Engineer: The binder covers a patch of strands and loops on a eukaryotic cysteine protease inhibitor, where hydrophobic side chains lie among charged ones.

The target sequence is MSRPGGLGNARPADDEVNLLVAGVKADLENKAGRTFADLKPVSYATQVVAGINYFVKIAVAEGEYIHARIYRDLQRNVSVHSVQTGKSETDELEYF

The starting nanobody is EVQLVESGGGLVQAGGSLRLSCVASGITDGLEFMAWYRQPPGNERDWVATIYEDQTGYADSVKGRFTVSRDNAKNTLYLQMNSLEPEDTATYYCWDDEREIWGQGTLVTVSS

Folding the sequences together gives this model.
């Protein structure tokens, strides 16, 4: 676990993370190695760095989840760092 | 119109302290995503500290010496700067990420 700037508590998806995820759909698909008909952010946690790391639980189909690490830098550019597939609804968001 | 006004800069001896303020006018909904940057003379603007909801983060060069905080009742962002060093000399700017606006800056000069 990183300190300081460790991972914050998870919270429900909101407009901020919904827009963030929508903007990187193609990159998420590339990292996950498949396409997604729909991406529904469920919850997320943040880490303050030079910018913000977002760790997002995303429902990608019924009963199917991914965790995505998305970085928004100081110039507000957004990129996907990595994706964990095969996650469950109850898997906790953790640093990766 | 929303404006950010920094204050509290000045000349200070190395080892000293300053507290910077950034007052946001024209805001009724709080300061949830704010940051401090600094621009040393002749250099690019560098990130110093961020406050994002209940989390804070700091550049390595200032960790343990600087503390960012806010008072939403006063629409004010603060930067407490302790153990100042000559390399902290810069114009300090506040940034409101949500509204994408900069303040005009306040100059901090740290003498050896």
């Amino acid at each position: 676990m990183s300190r300081p700037g460790g991972l914050g508590n998870a919270r429900p998806a909101d407009d901020e993370v919904n827009l963030l995820v929508a903007g990187v759909k193609a990159d998420l698909e590339n990292k996950a190695g498949r396409t997604f008909a729909d991406l529904k952010p469920v919850s997320y946690a943040t880490q303050v760095v030079a910018g913000i790391n977002y760790f997002v639980k995303i429902a990608v189909a019924e009963g199917e989840y991914i965790h995505a690490r998305i970085y928004r830098d100081l110039q507000r550019n957004v990129s996907v760092h990595s994706v964990q597939t095969g996650k469950s609804e109850t898997d906790e968001l953790e640093y990766f | 119109e929303v404006q950010l006004v920094e204050s509290g800069g000045g000349l200070v001896q190395a080892g000293g302290s300053l507290r910077l303020s950034c007052v946001a006018s024209g805001i009724t909904d709080g300061l949830e995503f704010m940051a401090w940057y600094r621009q040393p003379p002749g250099n690019e603007r560098d990130w110093v500290a961020t406050i994002y909801e209940d989390q804070t983060g700091y550049a390595d060069s200032v960790k343990g010496r600087f503390t960012v905080s806010r008072d939403n009742a006063k629409n004010t962002l603060y930067l407490q700067m302790n153990s100042l060093e000559p390399e902290d000399t810069a114009t300090y700017y506040c940034w409101d990420d949500e509204r994408e606006i900069w303040g005009q800056g306040t100059l901090v000069t740290v003498s050896s």

How do they meet?

Analyst: All structures and binding effects here are computed predictions, not measurements. Numbering is sequential, not an antibody scheme. Binder Phe33, Tyr37, Trp47, Thr50 and Tyr52 cover target Val48, Val49, Ala50, Ile52 and Leu74, while acidic binder residues pair with target Arg11, Arg72 and Arg76. Each step mutates the parent, the best binder so far, and is judged against it.

Engineer: What comes of Gln55→Arg in CDR2, with Asp97→Glu and Glu98→Tyr in CDR3?

Analyst: The predicted effect is strongly negative. In the parent, Gln55 hydrogen-bonds to target Thr46, Asp97 forms salt bridges with target Arg72 and Arg76, and Glu98 has no steady partner. The variant cannot be placed reliably, leaving the cause open.

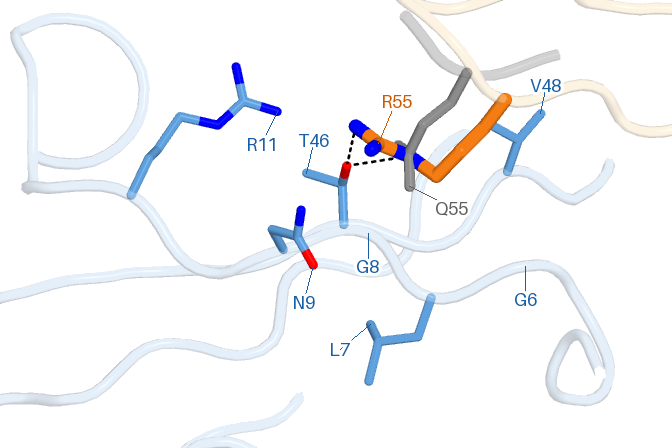
Gln55→Arg near target Arg11 and Thr46, with the old side chain gray, the new orange and target residues blue. In every panel, a dashed line is a polar contact in that particular model; a bond that most other predictions lack is treated as absent in the text.

Engineer: And Phe33→Tyr in CDR1?

Analyst: It is inferior by the score. Phe33 rests against target Ile52. An added hydroxyl may fit poorly in this setting, but no dependable pose shows how.

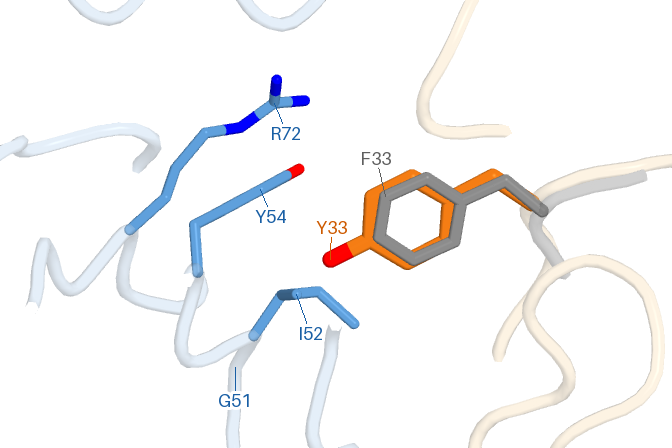
Phe33→Tyr beside target Ile52 and Arg72.

Engineer: What about Gly57→Arg in CDR2?

Analyst: The modelled interaction gets much weaker. Gly57 grazes target Val48, so a long, charged side chain may lack room, although its placement is uncertain.

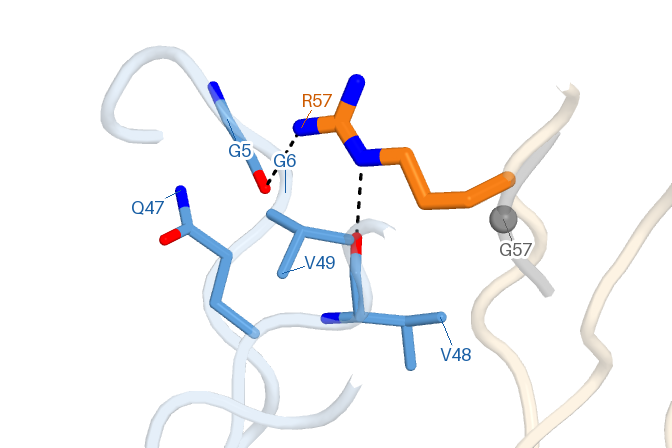
Gly57→Arg near target Val48 and Val49.

Engineer: How does Tyr52→Ser, also in CDR2, fare?

Analyst: It is predicted to bind far more weakly. Tyr52 lies against target Thr46, Val48 and Ile52 and hydrogen-bonds to Arg11 and Glu16. Serine probably cannot span that surface, and no trustworthy pose emerges.

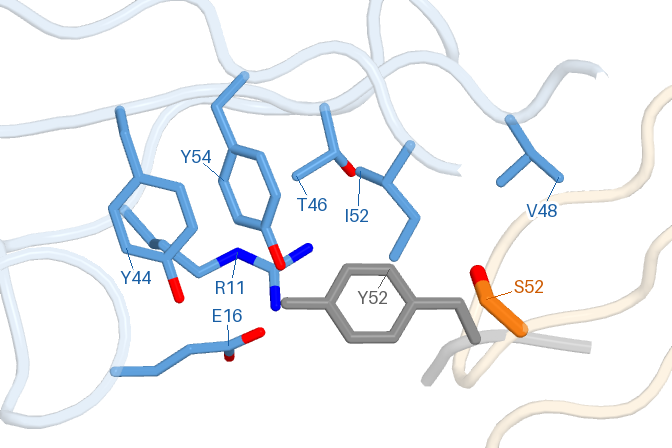
Tyr52→Ser among target Arg11, Glu16, Val48 and Ile52.

Engineer: Phe33→Val together with Gln55→His?

Analyst: The predicted effect is negative. Valine may cover target Ile52 less fully, and histidine may miss glutamine's hydrogen bonds to target Thr46, but the variant's geometry is unresolved.

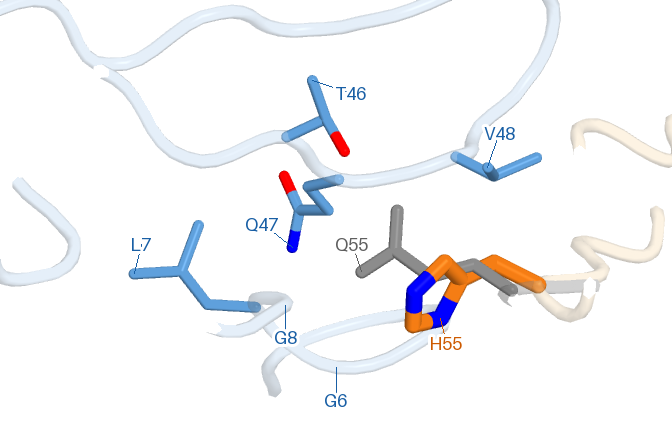
Gln55→His near target Thr46 and Val48.

Engineer: What about Gly57→Ser, with Asp97→Phe and Glu100→Arg in CDR3?

Analyst: The score is essentially unchanged, so the parent stays. Ser57 gains a hydrogen bond to the target's Val49 backbone, and Phe97 lies against target Arg72, Leu74 and Arg76. Losing the CDR3 salt bridges and Tyr52's bond to target Glu16 may offset those gains.

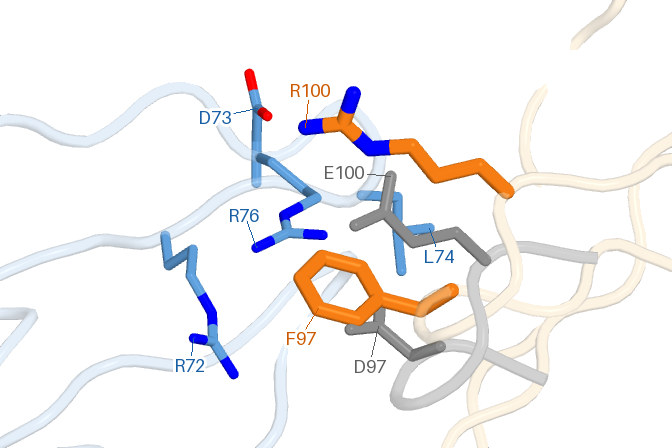
Asp97→Phe and Glu100→Arg beside target Arg72, Leu74 and Arg76.

Engineer: And Tyr52→Trp with Glu100→Leu?

Analyst: The modelled interaction gets weaker. Tryptophan lacks the tyrosine hydroxyl, and leucine cannot keep Glu100's salt bridge to target Arg76. Either could matter, and the pose is too uncertain to tell.

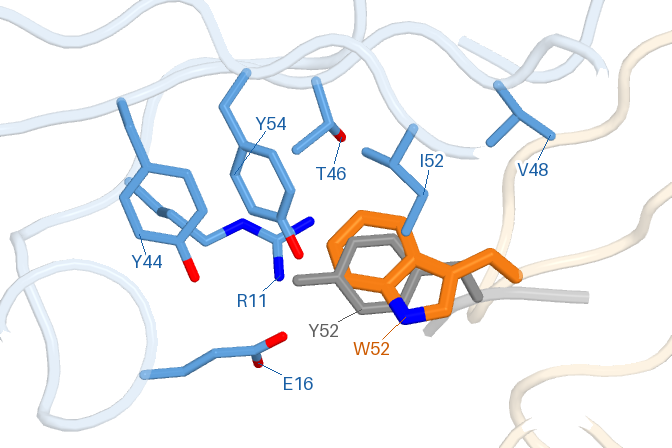
Tyr52→Trp near target Arg11, Glu16 and Ile52.

Engineer: What do Thr56→Trp in CDR2 and Glu98→Tyr do?

Analyst: The pair is superior by the score and becomes the parent. Unlike glutamate, Tyr98 touches and hydrogen-bonds to Glu16 on the target's helix, and a neutral donor plausibly suits that acid. Position 56 only brushes the target before and after.

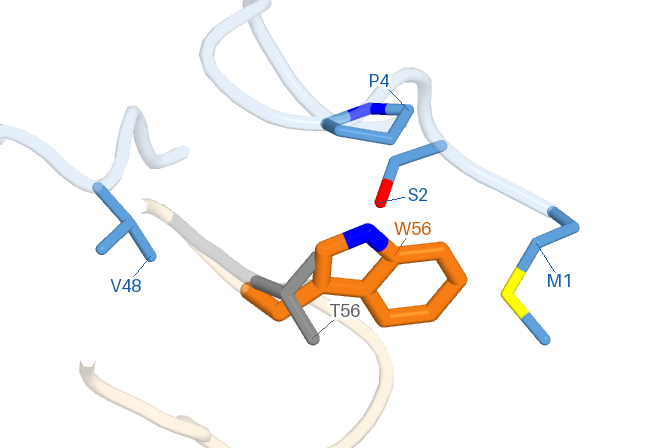
Thr56→Trp near target Ser2 and Val48.

Engineer: Then Tyr98→Ser on this parent?

Analyst: It is predicted to bind more weakly. Serine loses the contacts with target Glu16, suggesting that tyrosine's reach matters and a hydroxyl alone is insufficient.

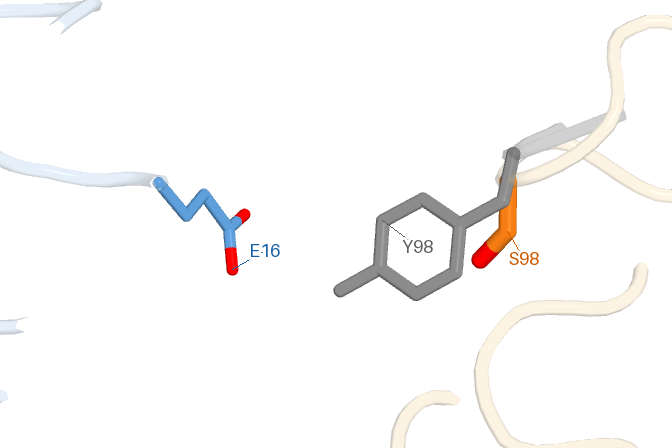
Tyr98→Ser near target Glu16.

Engineer: What about Glu100→Arg alone?

Analyst: The predicted effect is negative. Arginine still touches target Arg76, but the salt bridge gives way to neighbouring positive charges, which probably repel.

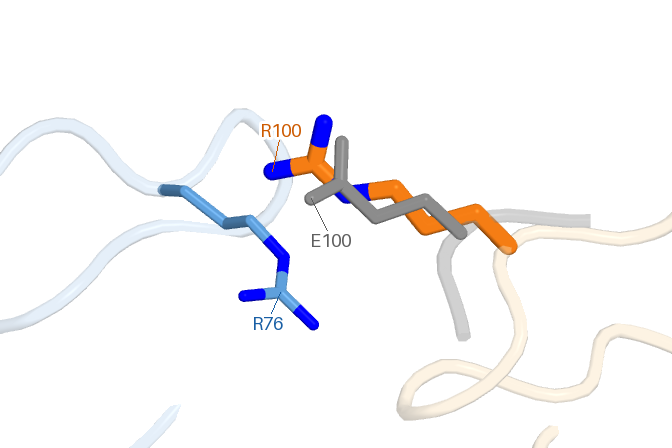
Glu100→Arg beside target Arg76.

Engineer: And a step combining Gln55→Arg, Trp56→Thr and Asp97→Ala?

Analyst: It is far inferior by the score. Arg55 loses the hydrogen bonds to target Thr46 and approaches the like-charged Arg11. Ala97 gives up the salt bridges to target Arg72 and Arg76. The binder also shifts, so no single cause can be separated out.

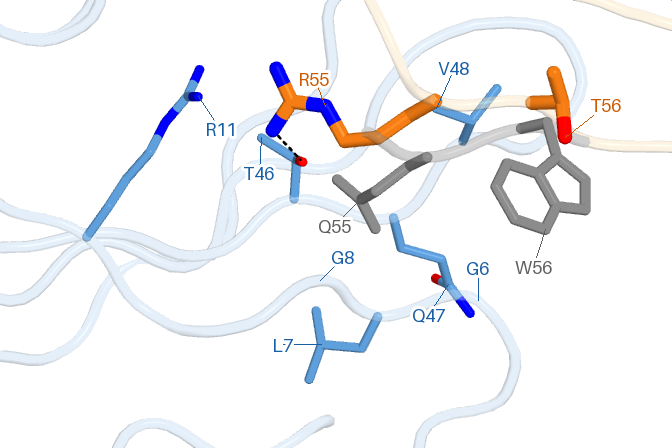
Gln55→Arg and Trp56→Thr near target Arg11, Thr46 and Val48.

Engineer: Glu53→Asp in CDR2, with Gln55→Val and Glu100→Tyr?

Analyst: The modelled interaction gets far weaker. The original residues make polar links to target Arg11, Thr46 and Arg76, respectively. All may suffer, though the variant has no reliable pose.

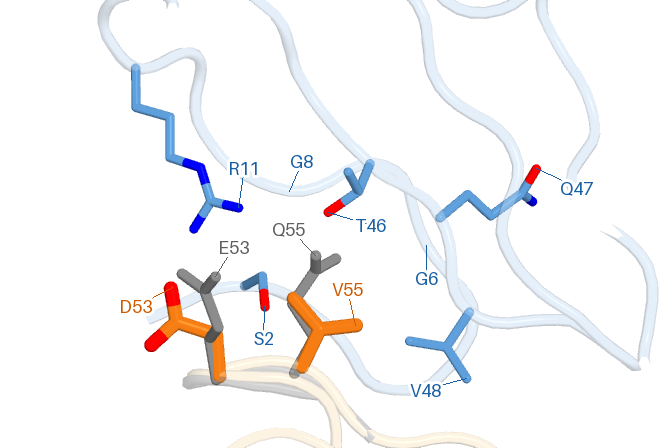
Gln55→Val and Glu53→Asp laid onto the parent's pose, near target Arg11 and Thr46.

Engineer: How about Tyr52→Thr with Glu53→Gln?

Analyst: That variant is predicted to bind more weakly. Threonine only skims target Thr46, Val48 and Ile52, while Gln53 trades the salt bridge with target Arg11 for a hydrogen bond. Binder Gln55 also loses hold of Thr46.

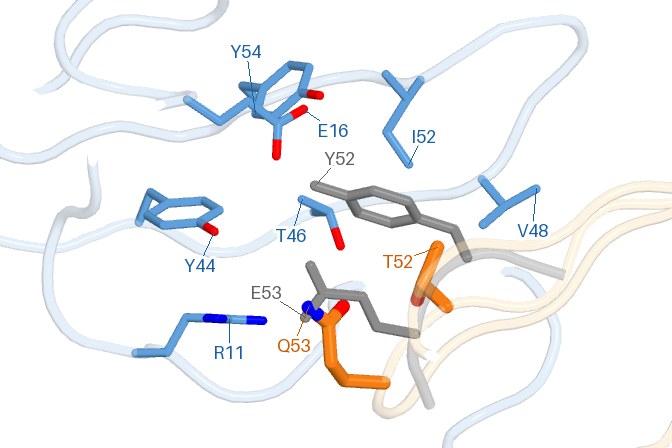
Tyr52→Thr and Glu53→Gln near target Arg11, Thr46 and Ile52.

Engineer: What do Gly57→Ser, Asp97→Phe and Glu100→Arg do on the current parent?

Analyst: The predicted effect is positive, and all three carry forward. Ser57 again bonds to the target's Val49 backbone, and Phe97 replaces salt bridges with packing against target Arg72, Leu74 and Arg76. Arg100 still faces a like charge. The binder shifts, and its framework Tyr37 gains a hydrogen bond to target Gln75. This set was neutral earlier, so its value apparently depends on Trp56, Tyr98 or both.

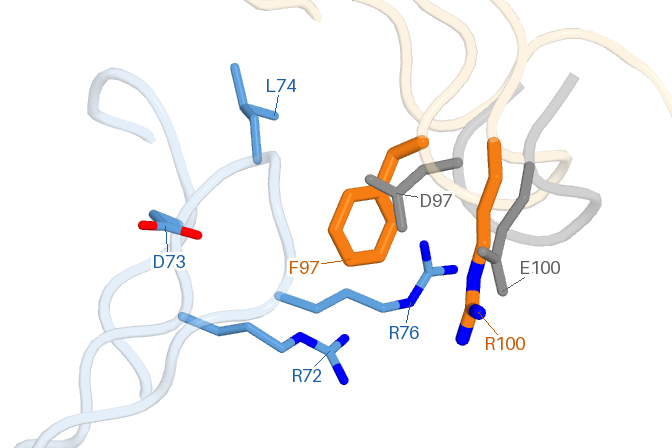
Asp97→Phe and Glu100→Arg with target Arg72, Leu74 and Arg76.

Engineer: And Phe33→Tyr on this parent?

Analyst: It is predicted to bind more tightly and is kept, despite hurting the starting design. Both rings touch target Ile52 and Leu74, and binder Ala35 now reaches Leu74 too. The shifted pose may accommodate the hydroxyl, but the contacts don't fully explain the gain.

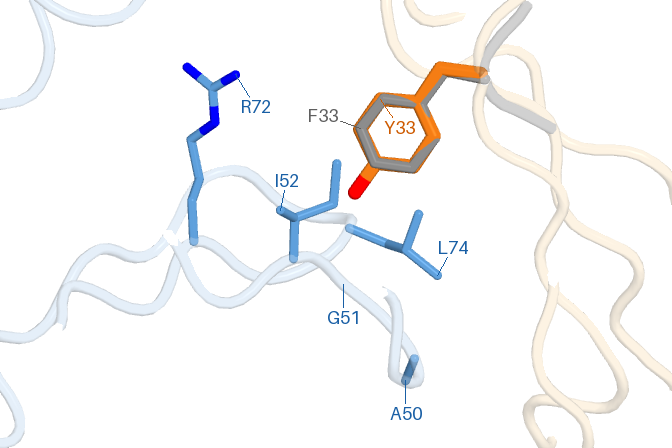
Phe33→Tyr beside target Ile52 and Leu74.

Engineer: What follows from Tyr33→Ile with Ser57→Ala?

Analyst: The modelled interaction gets much weaker. Isoleucine keeps target Ile52 but loses Leu74, and alanine keeps its packing but cannot hydrogen-bond through its side chain to target Val49. Both losses may contribute.

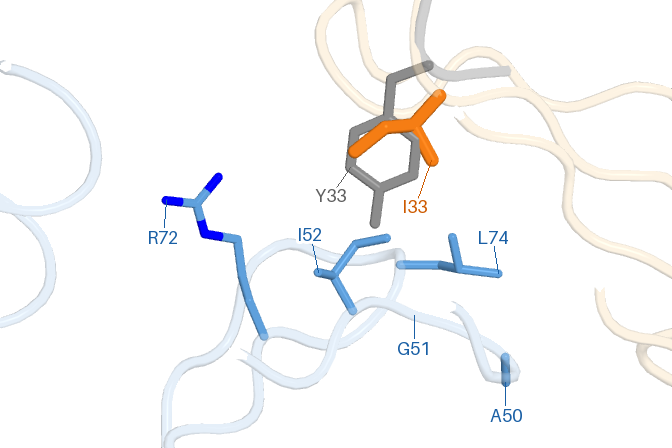
Tyr33→Ile near target Ile52 and Leu74.

Engineer: Tyr52→Phe with Phe97→Ala?

Analyst: The predicted effect is strongly negative. Phe52 preserves tyrosine's packing, whereas Ala97 loses target Arg72 and Arg76, retaining only Leu74. That points to position 97, though it isn't isolated and binder Tyr98 also loses packing against target Glu16.

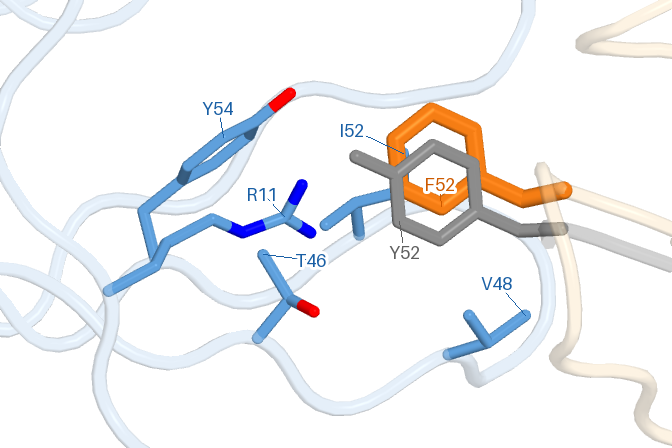
Tyr52→Phe beside target Thr46, Val48 and Ile52.

Engineer: And Glu53→Asp, with Trp95→Ser and Arg100→Phe in CDR3?

Analyst: This step is far inferior by the score. Asp53 retains the salt bridge to target Arg11, and Phe100 touches target Gln75 and Arg76. Ser95, however, loses tryptophan's packing and hydrogen bond at target Leu74, and binder Tyr33 and Ala35 lose that leucine too. Uncovering it is a plausible cause.

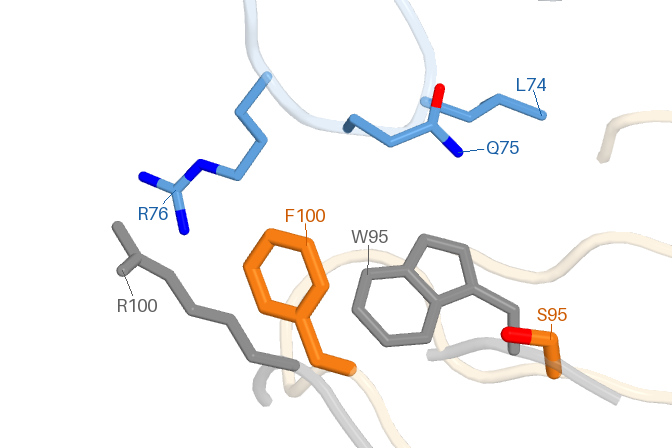
Arg100→Phe and Trp95→Ser near target Leu74, Gln75 and Arg76.

Engineer: Which design is best overall?

Analyst: The one carrying Phe33→Tyr, Thr56→Trp, Gly57→Ser, Asp97→Phe, Glu98→Tyr and Glu100→Arg. It is far superior to the start by the score, with a confidently predicted interface.

Its sequence is EVQLVESGGGLVQAGGSLRLSCVASGITDGLEYMAWYRQPPGNERDWVATIYEDQWSYADSVKGRFTVSRDNAKNTLYLQMNSLEPEDTATYYCWDFYRRIWGQGTLVTVSS

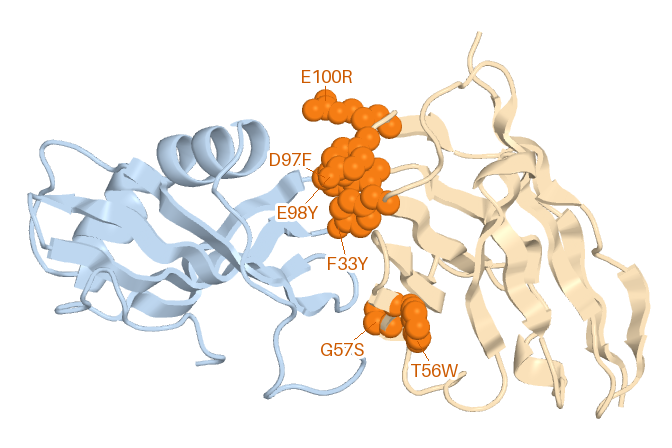
The final complex, with the target pale blue, the binder pale orange and the mutated side chains as orange spheres.

Engineer: What does this target want from a binder?

Analyst: The predictions favor aromatic cover of its hydrophobic patch: binder Tyr52 over target Val48 and Ile52, and binder Tyr33, Trp95 and Phe97 around target Leu74, supported by framework Tyr37 and Trp47. They also favor well-placed polar groups: an acid at 53 for target Arg11, glutamine at 55 for Thr46, serine at 57 for the Val49 backbone and tyrosine at 98 for Glu16.

They disfavor shrinking the contacting CDR aromatics or putting arginine at 57, and every combination replacing Gln55 scores lower. Arg100 is unfavorable alone and may simply be tolerated alongside its companions. Tyr33 helps only in the later setting, so a mutation's predicted value depends on its parent.